# Mutating a nanobody against microsporidian LSm1

A phenylalanine is the most conspicuous residue of this site, sitting in a short hydrophobic stretch of strand with a glutamate at one end and an arginine at the other. It belongs to the U6 snRNA-associated Sm-like protein LSm1 from Microsporidia.

Target sequence: MASGDFDDTRDYEKYLEQEVVVMLRDGRYLYGVMKSFDQFNSVTLDGVIERIFHDTRYAERRHELFIIRGENITMIGLSPPDVEEGLEQADFWALKNEILGL

Starting nanobody: EVQLLESGGGEVQPGGSLRLSCAASGFTVSDYIMSWYRQAPGKQREWVSTIDDGGGTFYAESVKGRFTISRDNAKNTLYLQMSSLRAEDTAVYYCAKGAVKPGGGEFTEDSLDYWGQGTLVTVKP

A model of the two together, with the target as the first chain:
Amino acid sequence: MASGDFDDTRDYEKYLEQEVVVMLRDGRYLYGVMKSFDQFNSVTLDGVIERIFHDTRYAERRHELFIIRGENITMIGLSPPDVEEGLEQADFWALKNEILGL
Amino acid sequence: EVQLLESGGGEVQPGGSLRLSCAASGFTVSDYIMSWYRQAPGKQREWVSTIDDGGGTFYAESVKGRFTISRDNAKNTLYLQMSSLRAEDTAVYYCAKGAVKPGGGEFTEDSLDYWGQGTLVTVKP
Repeated sequence: MASGDFDDTRDYEKYLEQEVVVMLRDGRYLYGVMKSFDQFNSVTLDGVIERIFHDTRYAERRHELFIIRGENITMIGLSPPDVEEGLEQADFWALKNEILGL
Repeated sequence: EVQLLESGGGEVQPGGSLRLSCAASGFTVSDYIMSWYRQAPGKQREWVSTIDDGGGTFYAESVKGRFTISRDNAKNTLYLQMSSLRAEDTAVYYCAKGAVKPGGGEFTEDSLDYWGQGTLVTVKP
């Protein structure tokens, strides 16, 4: 097979030390500063806000360090952590349990 | 009882090398995410490196290419091989144990439940 599986990660270099949003395959959003990445597109974020969204509500919790393997990342972009107007904040664990059907 | 005991710290010239060890008891190191952190005097504790339970390794950008995290399962010991040491690497180095692998394929600092007492590394000016 020719190549695509070994895509060049040089595009991630522009994100180093920048505020980013990382969209995960499980629907979570991570906002933070990118501190490193590797050849498999795994990413290290600092000062992280983890967000989940359901209907018109969102919830968040904070982490100092968050490491994500590249296979779980859908998209990365430059973004400050601002929340879209009109969304109501909920308790993180209550909203997560609601999403999971507990 | 979980215990983590760091050793291998000391004084070293710039450009020198040291290997830090973290001897673990009460759990099997290969079953957990393990990390190294460091704290310079008057500064906040800083992440250095992590090895996950599958053997994947992660490094802070400031140490990438100079430090290598590894483990020896027969000795139940975590290592940090440090080379090309610089004055800014001077710090107390701590090893830390993850509580549970959170969700597979990710690691957060919240999941660290035990910390060692630290070993001092001093890189001479």

All structures and binding outcomes here are computed, not measured. Numbering runs sequentially along each chain, without an antibody scheme. Mutations are always in the binder, and each round is compared with the best design so far, called the reference. The first reference is the starting nanobody, which has no reliable pose on the target.

## Round 1: Y59W and F107W

Y59W in CDR2 and F107W in CDR3 give a predicted loss. Neither this variant nor the start docks convincingly, so contacts cannot explain the difference.

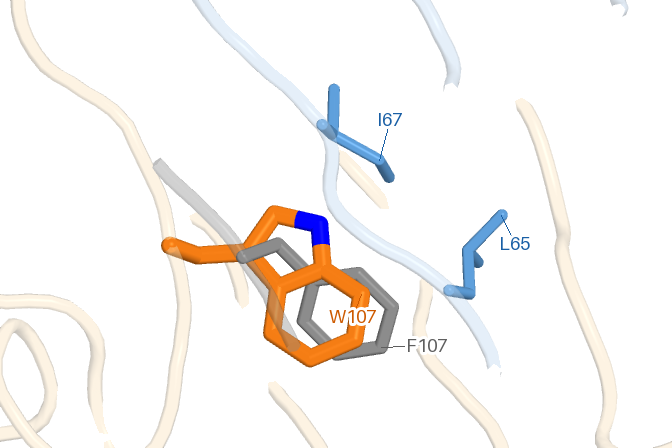
F107W near target L65 and I67, with the old side chain gray, the new one orange and target residues blue. Only one of the repeated predictions is pictured each time, with dashes for its possible hydrogen bonds; a bond that most other predictions lack is treated as absent in the text.

## Round 2: D52T, G104A and G105L

With D52T in CDR2 and G104A and G105L in CDR3, predicted affinity rises, and all three are kept. A defined pose appears: binder L105 makes a backbone-to-backbone hydrogen bond with target R69 and rests against target E71 and N72. Binder A104 only grazes target R69, and binder T52 has no steady contact. The credit cannot be divided among them.

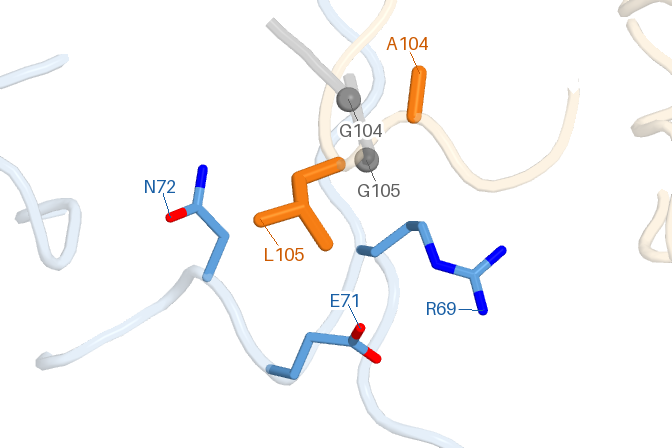
G105L and G104A beside target R69, E71 and N72.

## Round 3: T50L and E109R

T50L in CDR2 and E109R in CDR3 bring a large predicted loss. In the reference, binder T50 touches target I67, while binder E109 lies against target H63 and hydrogen-bonds to the backbone of target E64. The variant has no dependable pose; either the added bulk or the charge reversal could be responsible.

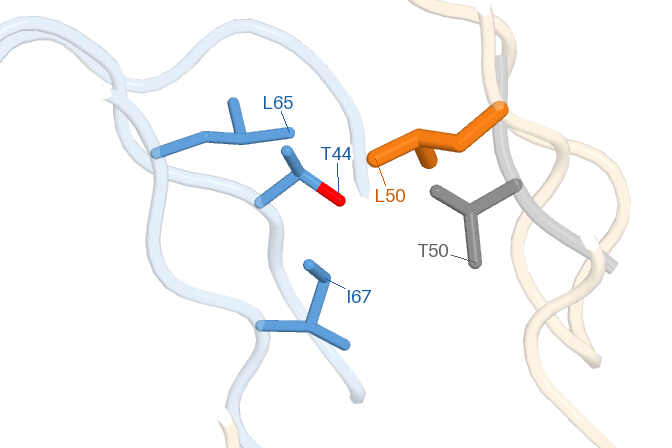
T50L with target T44, L65 and I67.

## Round 4: L105I and T108S

Predicted affinity for the CDR3 pair L105I and T108S falls sharply. Binder T108 had packed against target H63 and F66, and binder L105 against target E71 and N72, but the pose is now uncertain. Serine lacks threonine's methyl group and isoleucine branches closer to the backbone, so either might disturb the fit.

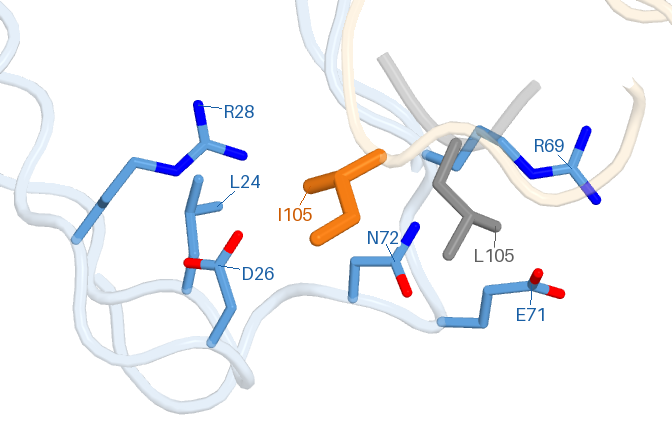
L105I among target residues including R69, E71 and N72.

## Round 5: F58V and A99S

F58V in CDR2 and A99S in CDR3 yield a predicted gain and join the reference. Binder F58 only brushed target S36, D38 and T44, whereas valine nestles against target K35, T44 and L65. Position 99 has no steady contact either way.

Elsewhere, binder T52 gains a hydrogen bond to target D38 and packing on target I67. Binder D53 comes near the like-charged target D38, and binder D110 loses its salt bridge to target R61. The smaller valine may let CDR2 settle closer, although its effect is not isolated.

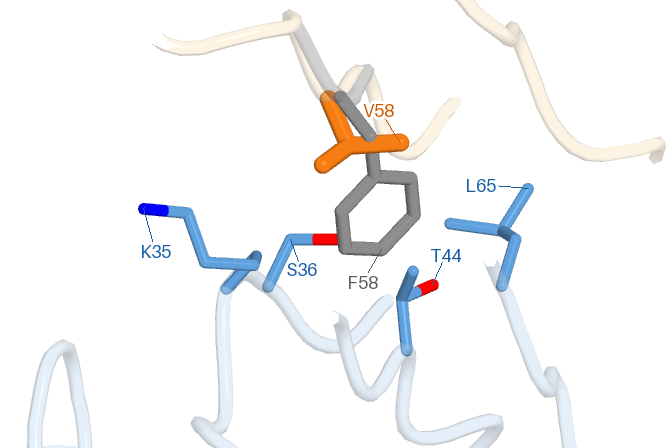
F58V near target K35, S36, T44 and L65, with the old binder laid onto the new pose.

## Round 6: S111D

S111D in CDR3 leaves predicted affinity about level and is not adopted. Neither side chain holds a target contact. Binder L105 picks up packing on target R69, while binder D53 loses it on target F40.

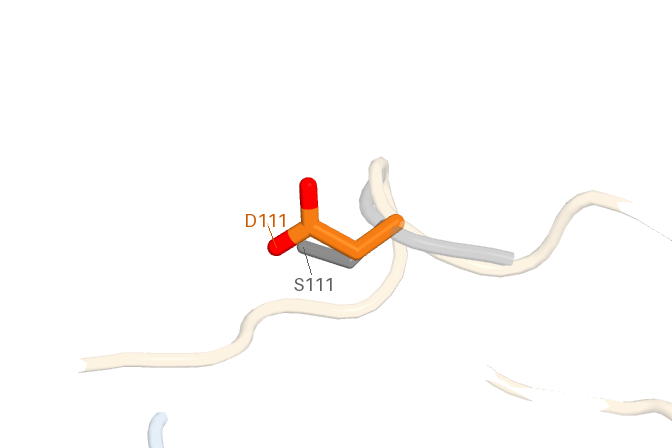
S111D, with no target residue close enough to draw.

## Round 7: F107Y

F107Y produces a predicted loss. Tyrosine keeps both the backbone hydrogen bond and the packing with target I67, but binder T52 loses its own contact with that residue. The added hydroxyl may be awkward on this hydrophobic patch.

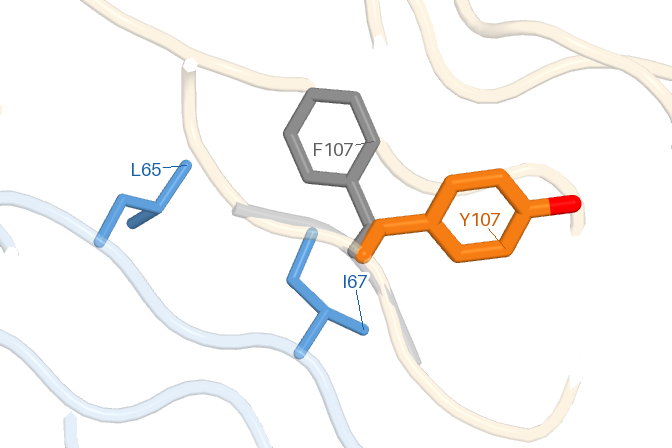
F107Y beside target L65 and I67.

## Round 8: G54M and E106W

Combining G54M in CDR2 with E106W in CDR3 makes predicted affinity fall steeply. Binder E106 had formed a salt bridge with target R28 and leaned on target F66, while binder G54 skimmed target D38, Q39 and F40. No reliable pose remains, plausibly because a charge pair is gone or the bigger side chains lack room.

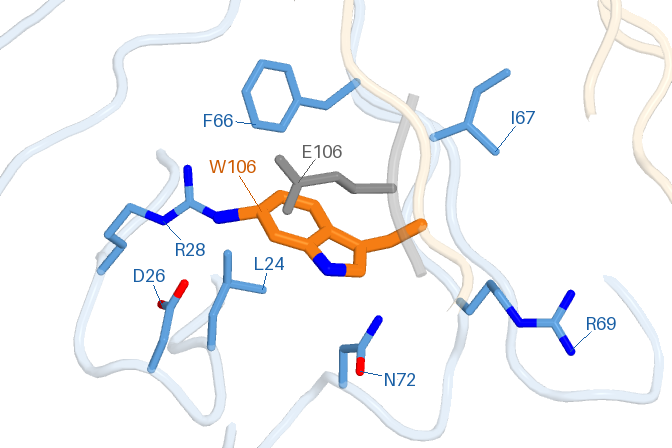
E106W amid target residues including R28, F66 and R69.

## Round 9: E106L and T108F

E106L with T108F is a predicted loss, again without a trustworthy pose. Leucine cannot replace the salt bridge to target R28, and phenylalanine may crowd target H63 and F66 where threonine fitted.

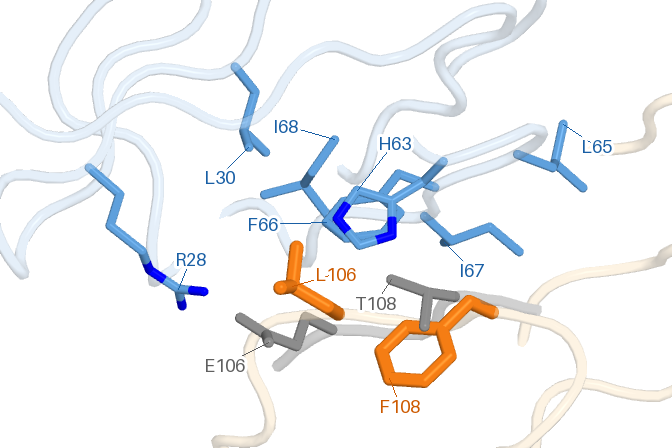
E106L and T108F with target residues including R28, H63 and F66.

## Round 10: G103D

G103D in CDR3 makes little predicted difference, so the reference stands. Glycine only just reaches target R69, and aspartate makes no lasting contact. An opposite charge nearby does not guarantee a salt bridge.

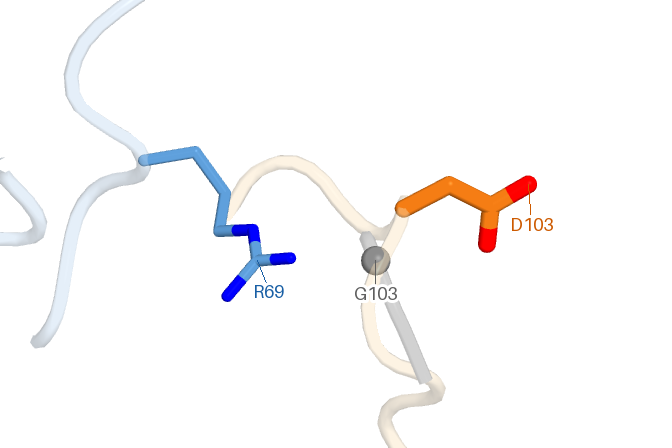
G103D near target R69.

## Round 11: L105A

With L105A, predicted affinity falls. Alanine retains the backbone bond to target R69 but gives up the packing on target E71 and N72, and binder D53 loses touch with target F40. Lost packing may contribute, but so may a change in the loop's preferred shape.

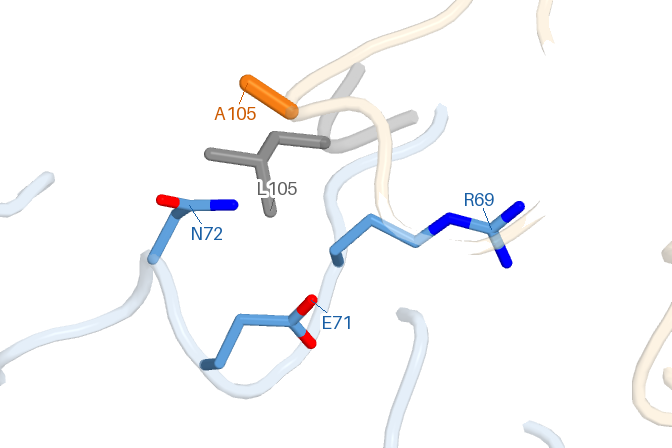
L105A facing target R69, E71 and N72.

## Round 12: V58E and F107V

V58E and F107V together cause a large predicted loss, and the docking becomes uncertain. One puts a charge where valine met target K35, T44 and L65; the other removes the ring lying on target I67. Both plausibly weaken nonpolar packing.

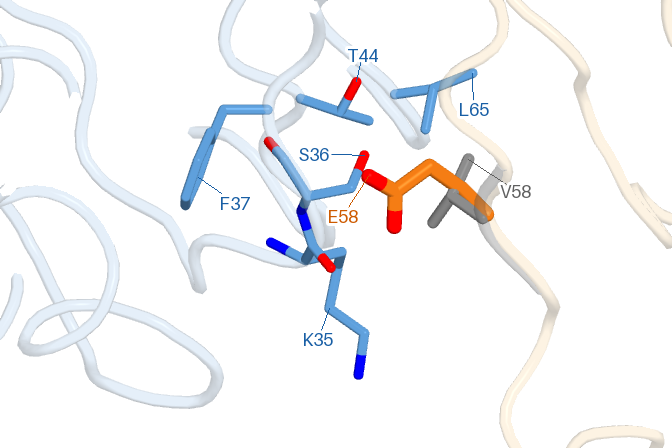
V58E near target K35, T44 and L65, with the variant laid onto the earlier design's pose.

## Round 13: E106Y and T108S

E106Y plus T108S sends predicted affinity far down, leaving no convincing pose. Tyrosine lacks the charge that paired with target R28, and serine offers less surface to target H63 and F66. Every variant at binder 106 or 108 has lost so far, but always with a second mutation present.

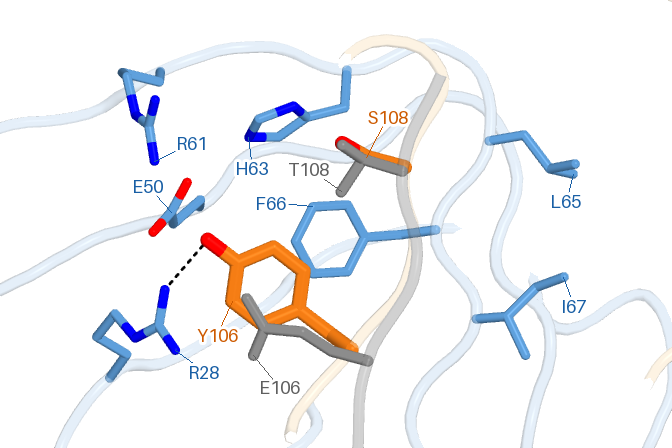
E106Y and T108S near target residues including R28, H63 and F66.

## Round 14: F107L

F107L alone gives a large predicted loss. Phenylalanine had both packed on target I67 and bonded to its backbone, whereas the leucine variant cannot be placed with confidence. Hydrophobicity is apparently not enough, and the flat aromatic ring seems to matter.

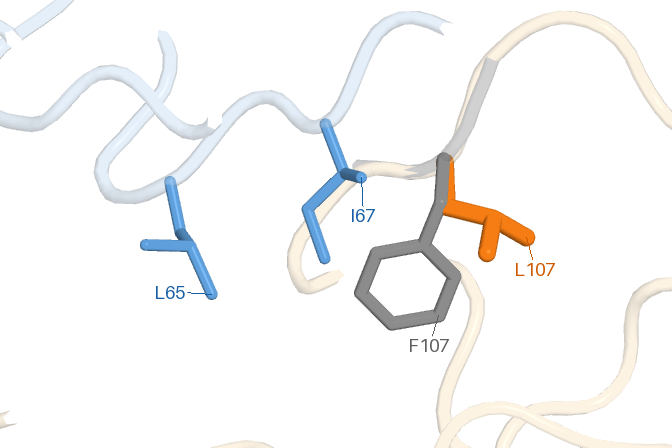
F107L next to target L65 and I67.

## Round 15: G98S

G98S in CDR3 raises predicted affinity and is carried forward. Neither residue steadily touches the target. Binder L105 gains packing on target R69 and binder D53 loses it on target F40, but the same exchange brought no gain in round 6. Serine may instead restrain the base of the loop.

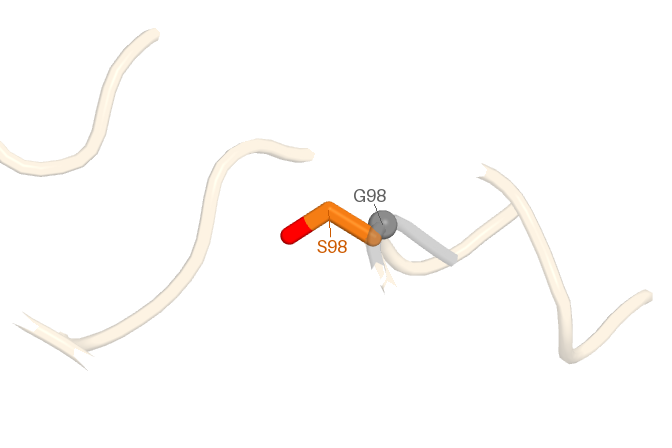
G98S, with no target residue within drawing range.

## Round 16: S111D and D113G

The CDR3 mutations S111D and D113G deliver a predicted gain and enter the reference. Neither position has a stable target contact before or after, so contacts offer no explanation. S111D was neutral earlier, but D113G is never tested alone.

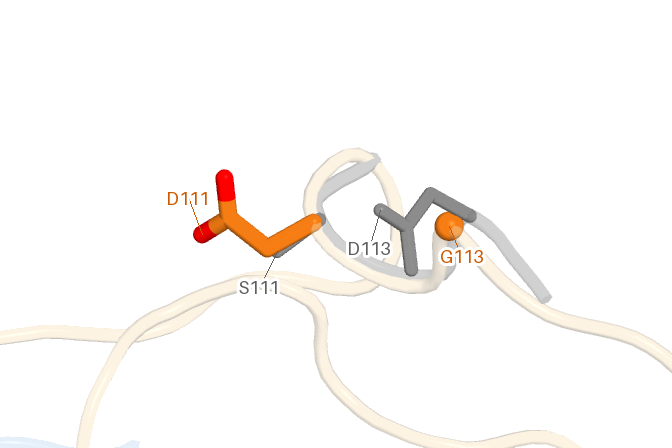
S111D and D113G, with no target residue near enough to show.

## Round 17: L105H

L105H lowers predicted affinity. Histidine preserves the backbone bond to target R69 and the packing on target N72, but not that on target E71. Its polar ring may suit this part of the loop less well.

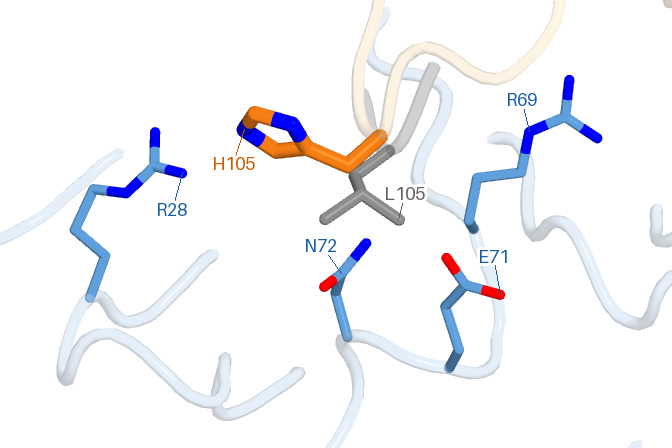
L105H with target R28, R69, E71 and N72.

## Round 18: L105P

After L105P, predicted affinity is essentially unchanged, and leucine stays. Proline keeps only the backbone bond to target R69, just as alanine did, so packing on target E71 and N72 cannot be the whole story. Proline's rigidity may compensate for it.

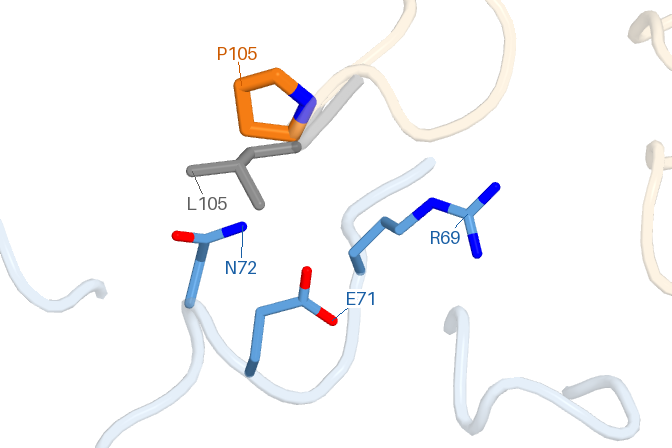
L105P alongside target R69, E71 and N72.

## The final design

The best design comes from round 16 and carries D52T, F58V, G98S, A99S, G104A, G105L, S111D and D113G. It shows a large predicted gain over the start and has a confidently modelled interface.

Final sequence: EVQLLESGGGEVQPGGSLRLSCAASGFTVSDYIMSWYRQAPGKQREWVSTITDGGGTVYAESVKGRFTISRDNAKNTLYLQMSSLRAEDTAVYYCAKSSVKPGALEFTEDDLGYWGQGTLVTVKP

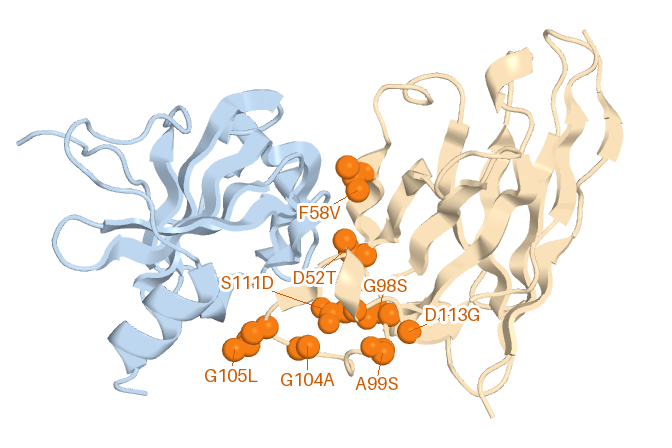
The final complex, with the target pale blue, the binder pale orange and side chains that differ from the start as orange spheres.

## What this target wants

The predictions favor a CDR3 that follows the target's hydrophobic strand, with binder 105, 107 and 109 hydrogen-bonding to the backbone of target R69, I67 and E64/L65, respectively. The clearest preference is phenylalanine at binder 107, over tyrosine and especially leucine. At binder 105, leucine or proline does better than alanine or histidine. Paired mutations suggest keeping binder E106 for target R28, binder T108 for target H63 and F66, and glutamate at binder 109.

In CDR2, the favored designs have compact side chains: binder T50 on target L65, binder T52 on target D38 and I67, and binder V58 on target K35 and T44. Binder E61 and K64 add modelled salt bridges to target K35 and E17, though neither is varied. The predictions argue against enlarging binder 50 or 54, charging binder 58, or removing the two contacting CDR3 glutamates, with the caveat that each of these is only tried alongside another mutation.